Target, a carrier domain-containing protein from Kitasatospora: MTDQPAQTSPLHLRVAEMAVAASDGSLPLDGVVAGTATFADFGMSSLSFLRLIDSLENEFGIYVDLEEAAGTLTTVDGLLRYMDGQGIDVHAG
Starting binder, a 63-residue minibinder: SINFDDLIDPLRDLKELVREIKRGGLSYEEAEAALREFLEQLKKKHPDYKNEEEFFETGLRMI

Co-folded model of the target and the binder:
């Protein structure tokens, strides 16, 4: 490795990739993985964010209140913390 | 706080509509019709909004 990336779990990377996909590729993957700014700071639109939330609900079987999510679930780490609180094993390989 | 435009209420309503469509087992044609009706209500409530087609397309992508 020529660069030392931020330490990430496989699920952290998966969720970051889902966010980039929901943005149709407009978000910078490395910035999203590192959590250097919020999704909105990286330019994620509200409809792209809605698609991300829908994707998480479908894949992990959770419910996310959009108004609560917009204020608190603004990074991958925030999403993982929420998912952990919903009973998702965020550390499983 | 939210960094969305003025349309948080329509975003919430779209999410809830899609959830109801999925739970209700609607056919694709019925789901599309429900999303078209949503689009008509969006146009009435927000006649100046120019991105209503994006809401419809997003709903289709989510079902």
């Amino acid at each position: 490795m020529t660069d030392q990336p931020a330490q990430t779990s496989p699920l952290h990377l998966r969720v970051a990739e889902m966010a980039v996909a929901a943005s149709d590729g407009s978000l910078p993957l490395d910035g999203v993985v590192a959590g250097t700014a919020t999704f909105a700071d990286f330019g994620m639109s509200s409809l792209s964010f809605l698609r991300l939330i829908d994707s998480l609900e479908n894949e992990f079987g959770i419910y996310v209140d959009l108004e609560e999510a917009a204020g608190t679930l603004t990074t991958v780490d925030g999403l993982l913390r929420y998912m952990d609180g919903q009973g998702i094993d965020v550390h499983a390989g | 706080s939210i960094n969305f435009d003025d349309l948080i209420d329509p975003l919430r309503d779209l999410k809830e509509l899609v959830r109801e469509i999925k739970r209700g087992g609607l056919s694709y044609e019925e789901a599309e019709a429900a999303l078209r009706e949503f689009l008509e209500q969006l146009k009435k409530k927000h006649p100046d909004y120019k991105n209503e087609e994006e809401f419809f397309e997003t709903g289709l992508r989510m079902i």

Which part of the target does this binder use? Its first and third helices lie against target helices carrying S46, L47, L50, R51, D54, E57, N58, L66 and E67, with loop residues D24, M44, S45, Y63, V64 and D65 nearby. The middle is greasy, built on L47 and L50, and charged residues surround it. Carrier proteins ferry intermediates on a flexible arm attached to a conserved serine.

The structures and the binding effects alike are presumably fair guesses from a structure prediction model; nobody has measured them. Each design is compared with the baseline, the best so far, and replaces it only if predicted to be better.

## Design 1: positions 55 and 58

Problem: On the binder's third helix, F55 packs against target L47, and T58 touches L47 and R51. What happens with F to Y at position 55 and T to E at position 58?

Solution: The design comes out behind in the prediction. Y55 still covers L47, and E58 even gains a salt bridge with R51. Elsewhere, K22 loses its hydrogen bond to N58 and E54 its contact with L47. Perhaps the new charge pair does not repay those losses, but the two changes are not separated.

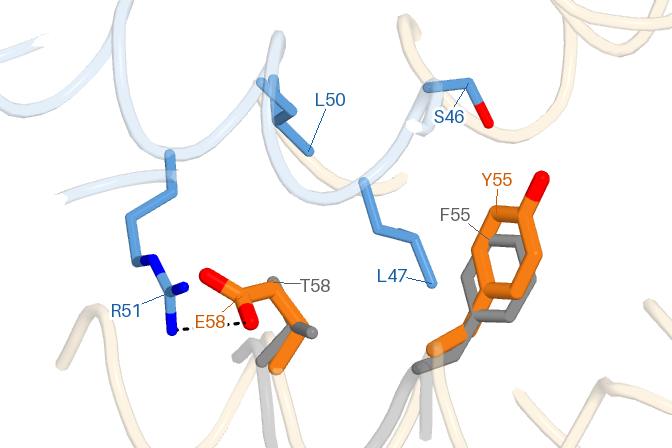
Binder changes T to E at position 58 and F to Y at position 55, old side chains gray and new ones orange, beside target S46, L47, L50 and R51 in blue. The close-ups each come from a single predicted structure, whose polar contacts are dashed; a bond that most other predictions lack is treated as absent in the text.

## Design 2: positions 14 and 58

Problem: L14, on the first helix, packs against target L50, while T58 again touches L47 and R51. Can the binder take L to Y at position 14 together with T to V at position 58?

Solution: Computed binding goes down sharply, and the model no longer places the binder with confidence, so there are no new contacts to read. Tyrosine is larger than leucine and may not fit against L50, though valine at 58 could also be involved.

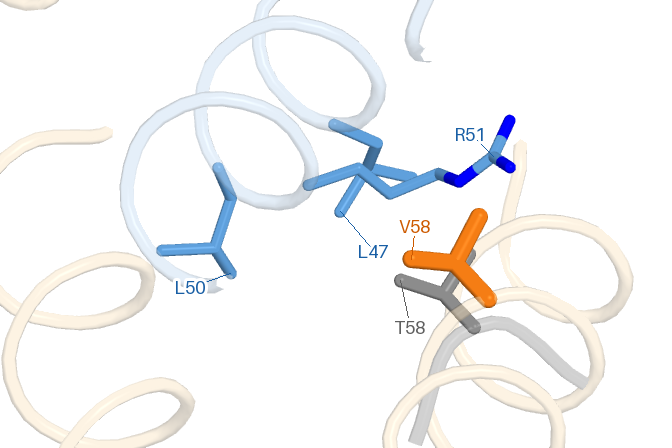
T to V at position 58, near target L47, L50 and R51.

## Design 3: position 55

Problem: F55 packs against target L47. What if this aromatic ring gives way to a long, charged side chain, F to R at position 55?

Solution: This is a much poorer predicted binder. R55 still reaches L47, but F4 trades A70 for A40 and K22 loses its hydrogen bond to N58. A likely reason is that a positive charge is a poor partner for greasy L47.

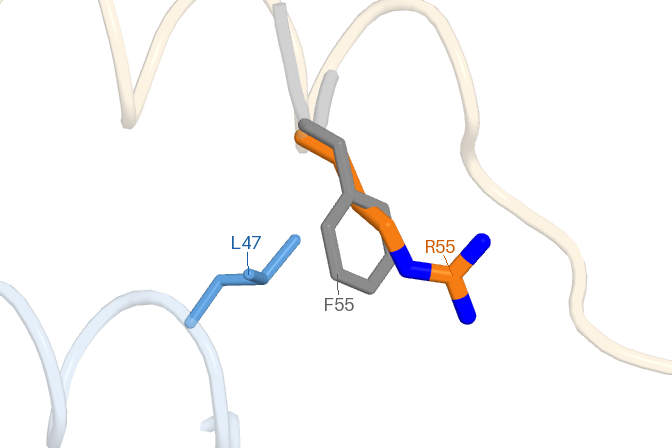
F to R at position 55, beside target L47.

## Design 4: position 3

Problem: N3 sits in the loop before the first helix and has no steady contact with the target. Does N to S at position 3 matter?

Solution: Predicted affinity is essentially unchanged. S3 makes no steady contact either, which fits the flat result. The hydrogen bond from K22 to N58 disappears in this model, apparently at little cost.

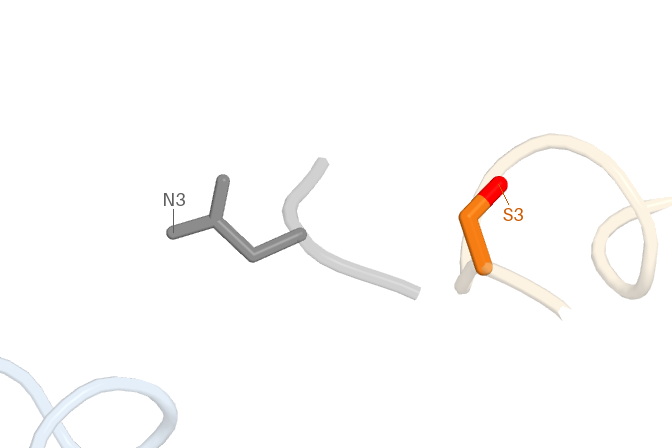
N to S at position 3, the old binder laid onto the new pose, with no target residue close enough to draw.

## Design 5: positions 15 and 54

Problem: K15, on the first helix, packs on target L50, pairs with the negative charge of E57 and hydrogen-bonds to the backbone of V64. E54, on the third helix, packs on L47. How does the interface respond to K to F at position 15 and E to F at position 54?

Solution: The predicted effect is strongly negative, and no reliable pose remains. Phenylalanine cannot form the salt bridge with E57, which probably hurts. The pair leaves open how much E54 contributes.

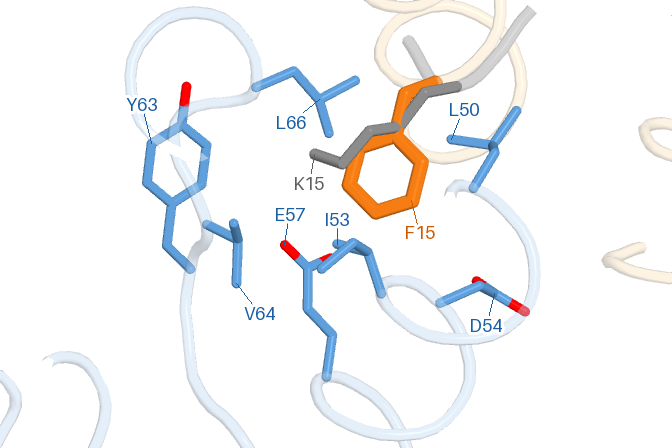
K to F at position 15, with target L50, I53, D54, E57, Y63, V64 and L66.

## Design 6: positions 4 and 14

Problem: F4, at the start of the first helix, packs on target S46, F49 and A70, and L14 packs on L50. What do two modest swaps do, F to Y at position 4 and L to I at position 14?

Solution: The design is a poorer predicted binder. Y4 has no steady contact with the target, and I14 only grazes L50. Lost greasy contact is the likely cause, but the share owed to each change is unknown.

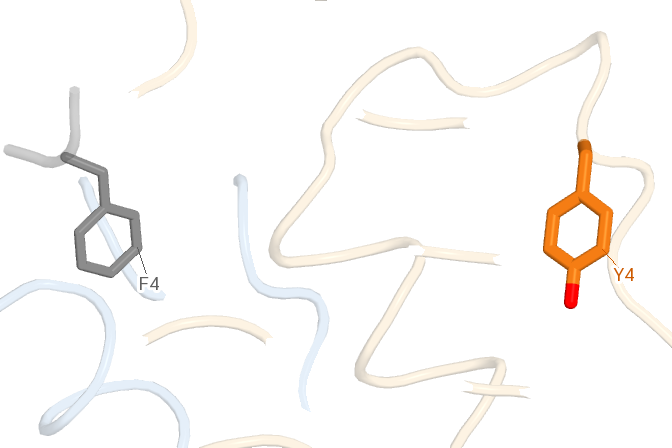
F to Y at position 4, the old binder laid onto the new pose, with no target residue close enough to draw.

## Design 7: positions 54 and 58

Problem: E54 packs on target L47, and T58 on L47 and R51. Would greasier side chains suit this edge, with E to V at position 54 and T to W at position 58?

Solution: Computed binding falls a long way, and the binder has no trustworthy placement. Tryptophan is far bulkier than threonine, so crowding at 58 is a plausible reason, although the valine cannot be cleared.

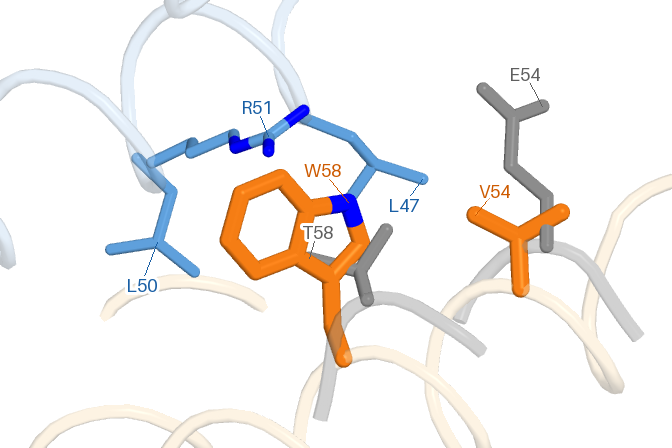
T to W at position 58 and E to V at position 54, near target L47, L50 and R51.

## Design 8: position 11

Problem: L11, on the first helix, packs on target S46 and L47. What is that side chain worth, if L to G at position 11 removes it?

Solution: A great deal, according to the model: the design comes out far behind. G11 makes only slight contact with L50 and L66, and K15 picking up L66 does not make up for it. The simplest inference is that the greasy bulk of leucine is missed.

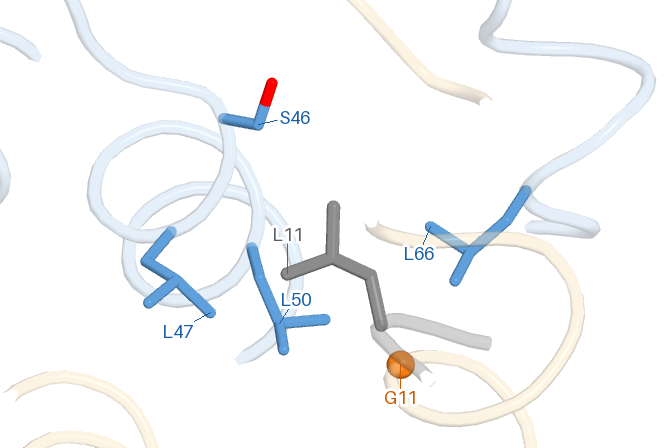
L to G at position 11, with target S46, L47, L50 and L66.

## Design 9: position 22

Problem: K22, near the end of the first helix, forms a salt bridge with target D54 and a hydrogen bond to N58. What does K to R at position 22 do, keeping the positive charge but altering the group that carries it?

Solution: It comes out ahead in the prediction, and R22 joins the baseline. The salt bridge with D54 stays, while the hydrogen bond to N58 goes. M62 now reaches R51, but R19 loses Y63 and R61 loses its packing on R51. Keeping the charge suits D54, yet the contacts do not explain the gain.

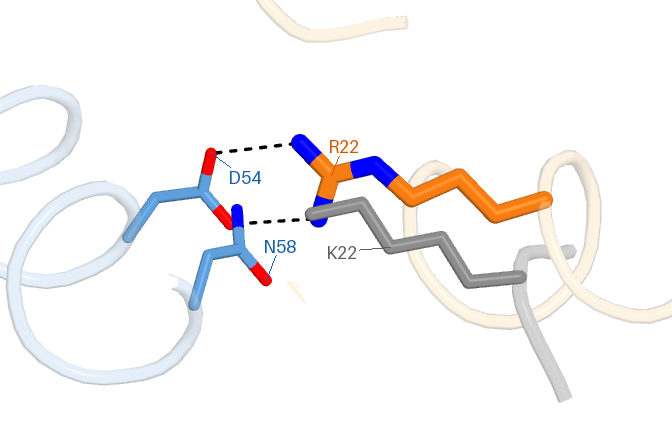
K to R at position 22, with target D54 and N58.

## Design 10: position 11

Problem: In the new baseline, L11 packs on target S46, L47 and L50. Can a charged side chain of fair size fill the place, with L to E at position 11?

Solution: Predicted affinity is far lower. E11 still touches S46 and L47 but loses L50. New polar contacts appear, including a salt bridge from E54 to R51, and they do not rescue the design. A negative charge is probably unwelcome among leucines.

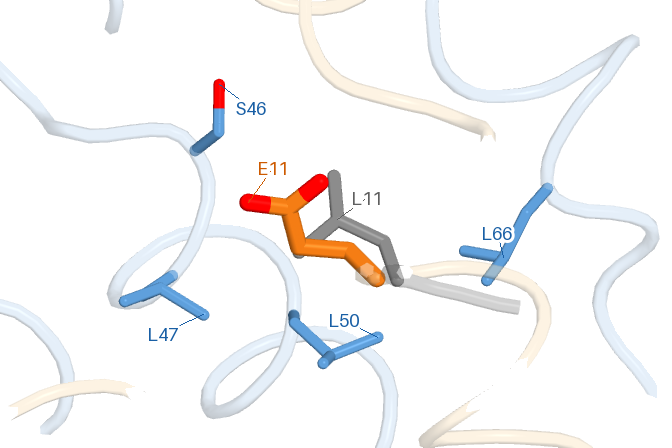
L to E at position 11, with target S46, L47, L50 and L66.

## Design 11: positions 54 and 55

Problem: E54 and F55 both pack on target L47. What follows from E to P at position 54 and F to Y at position 55?

Solution: The design is level with the baseline, so nothing is carried forward. P54 only skims L47, but Y55 still packs on it. A tyrosine keeps the aromatic ring, which may be why the pair is tolerated.

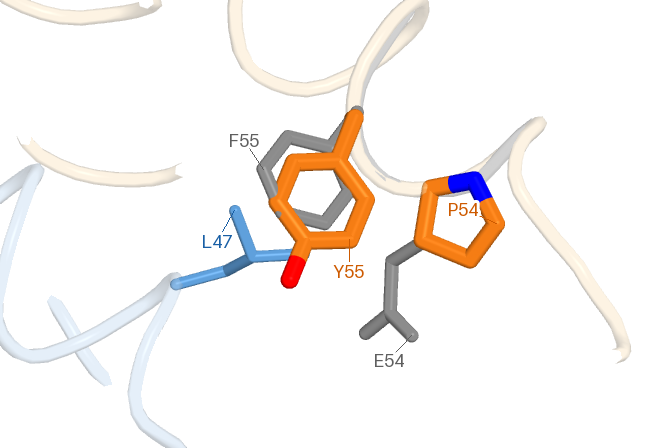
F to Y at position 55 and E to P at position 54, beside target L47.

## Design 12: positions 19 and 54

Problem: R19, on the first helix, has only a faint contact with target E57, and E54 packs on L47. Are their charges needed, or will R to I at position 19 and E to S at position 54 do as well?

Solution: The prediction shows no real difference. I19 touches E57 as lightly as R19 did, and S54 has only a weak hold on L47. Neither original side chain seems to carry much here, at least when both change together.

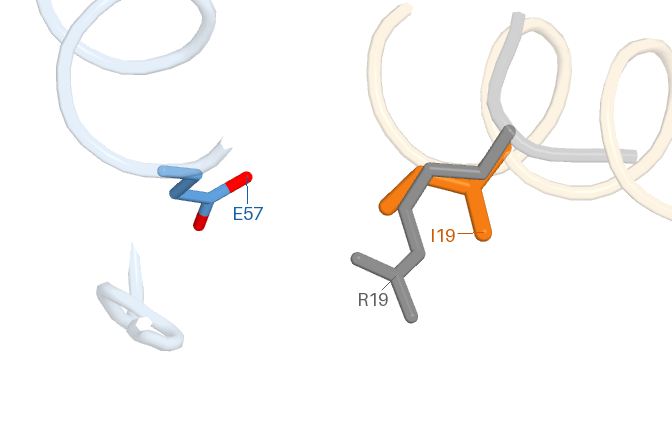
R to I at position 19, near target E57.

## Design 13: positions 4 and 55

Problem: F4 packs on target S46, F49 and A70, and F55 on L47. How does the binder fare with F to R at position 4 and F to W at position 55?

Solution: Computed binding holds about steady. R4 has no lasting contact with the target, while W55 still packs on L47. Tryptophan keeps an aromatic surface there, but whether it offsets a loss at position 4 cannot be told.

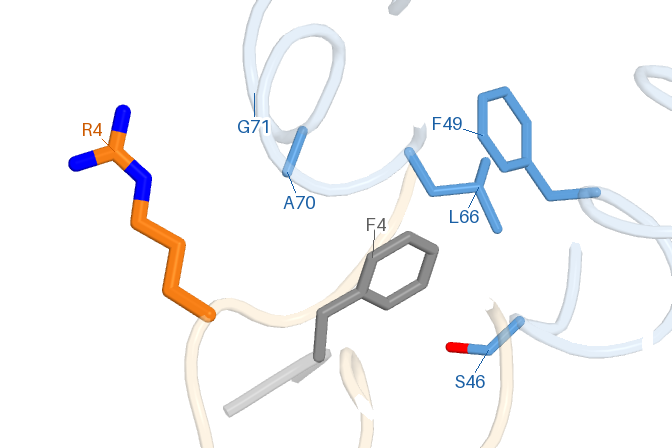
F to R at position 4, with target S46, F49, L66, A70 and G71.

## Design 14: position 8

Problem: I8, on the first helix, packs on target L66 and E67. What does I to E at position 8 do beside that glutamate?

Solution: The predicted effect is negative. E8 still packs on E67 but loses L66, and it sets one negative charge near another. That repulsion, along with the lost greasy contact, is the likely reason.

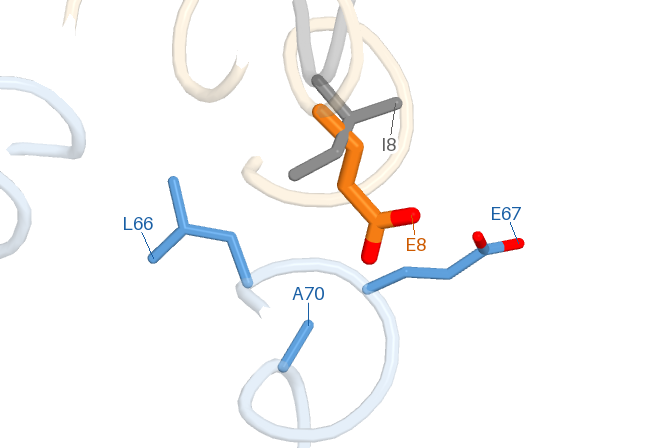
I to E at position 8, with target L66, E67 and A70.

## Design 15: position 16

Problem: E16, on the first helix, is only lightly in touch with target Y63. Does shortening the side chain, E to D at position 16, change anything?

Solution: Hardly at all: the design matches the baseline. D16 makes no steady contact, and since there was little to lose, the result is no surprise.

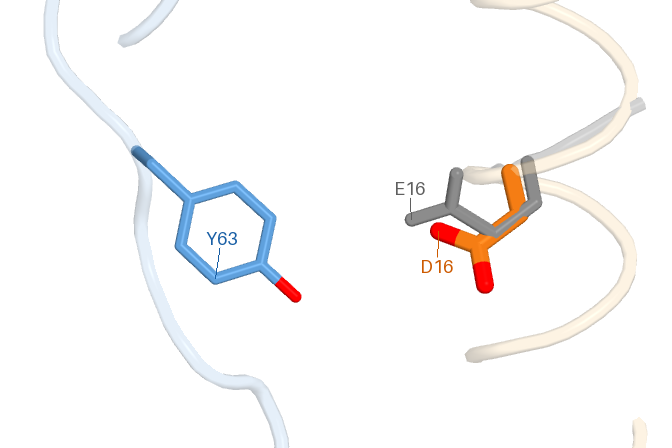
E to D at position 16, near target Y63.

## Design 16: positions 8 and 61

Problem: I8 packs on target L66 and E67. R61, on the third helix, pairs with D24 while sitting close to the like charge of R51. What do two conservative swaps do, I to L at position 8 and R to K at position 61?

Solution: Together they make a better predicted binder, and both enter the baseline. L8 keeps L66 and E67. K61 keeps D24 and also packs on R51, despite the like charge. Elsewhere, I2 reaches M44 and R12 gains a salt bridge with D65. These added contacts may help, but neither change can claim the credit alone.

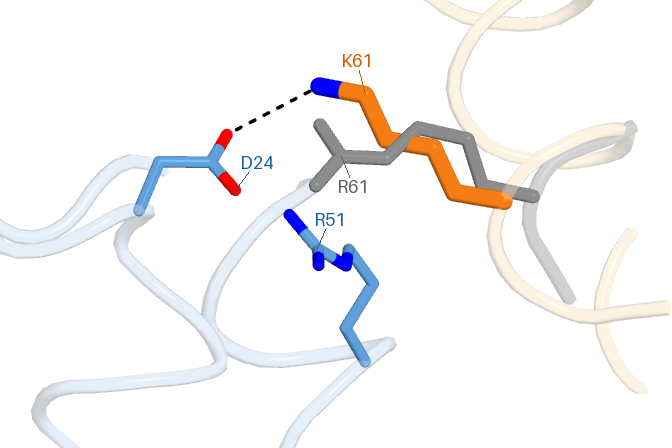
R to K at position 61, with target D24 and R51.

## Design 17: position 16

Problem: In the current baseline, E16 has no steady contact with the target. Is its charge needed at all, or does E to A at position 16 serve equally well?

Solution: Predicted affinity stays about the same. A16 makes no steady contact either, so the target seems indifferent to this side chain.

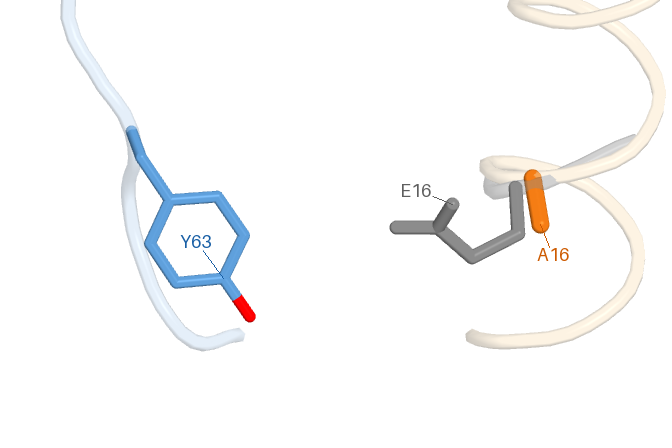
E to A at position 16, near target Y63.

## Design 18: position 11

Problem: L11 now packs on target S46, L47, L50 and L66. Could a small polar residue stand in, with L to S at position 11?

Solution: The design comes out far behind, and the model finds no pose it trusts. Serine is smaller and more polar than leucine, so it probably cannot fill this greasy spot.

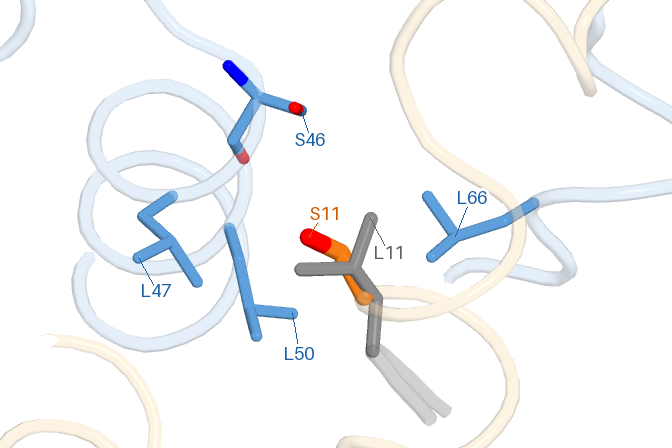
L to S at position 11, with target S46, L47, L50 and L66.

## Design 19: position 15

Problem: K15 packs on target L50 and E57 and forms a salt bridge with E57. What remains with K to N at position 15, which is polar but uncharged?

Solution: Computed binding drops heavily. N15 still packs on L50, but the salt bridge with E57 is gone, as are I2's contact with M44 and R12's salt bridge with D65. The missing positive charge is the likeliest cause.

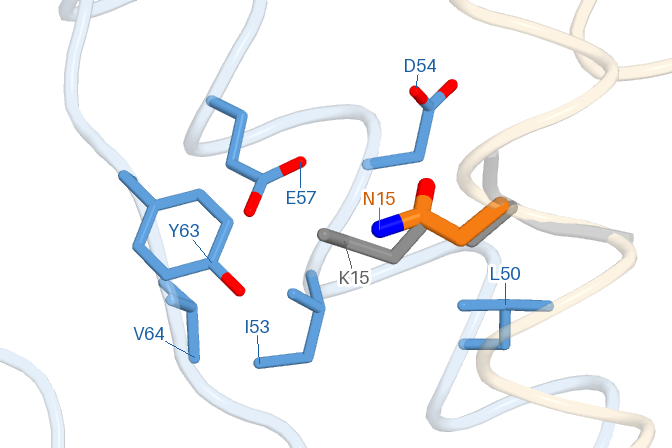
K to N at position 15, with target L50, I53, D54, E57, Y63 and V64.

The best predicted design overall is therefore the last baseline, the start plus K to R at position 22, I to L at position 8 and R to K at position 61.

Final binder: SINFDDLLDPLRDLKELVREIRRGGLSYEEAEAALREFLEQLKKKHPDYKNEEEFFETGLKMI

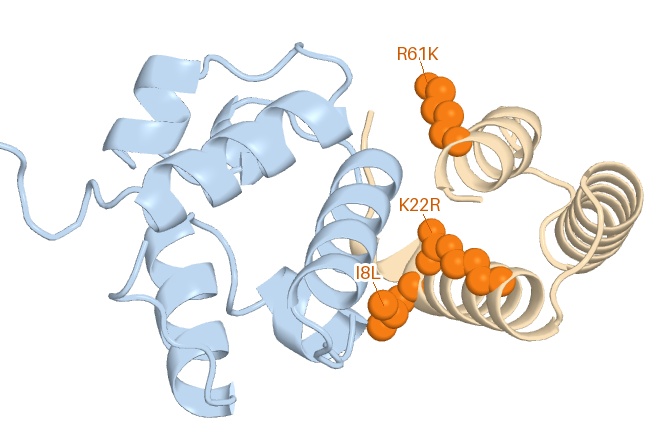
The whole final complex, target pale blue and binder pale orange, with the side chains that differ from the start as orange spheres.

## What this target wants from a binder

The predictions favor a greasy first helix with positive charges around it. Position 11 is the clearest case: it wants leucine against S46, L47, L50 and L66, and glycine, glutamate and serine all fail badly there. Position 15 wants lysine, which can touch L50 and pair with E57. Position 8 favors a greasy residue by L66, not a negative charge beside E67. At position 22, a positive charge meets D54, with arginine preferred to lysine.

On the third helix, position 55 suits an aromatic ring over L47, and arginine is a poor choice. Lysine at position 61 pairs with D24, though its benefit was seen only together with leucine at 8.

Other lessons are looser. Leucine at 14 and threonine at 58 are best kept, since every design changing them does worse, but always with a second change. Position 4 gives mixed signals. Positions 3 and 16 look free to vary, and 19 probably is too. Position 54 tolerates proline or serine in pairs, while its greasy replacements appear only in designs that fail.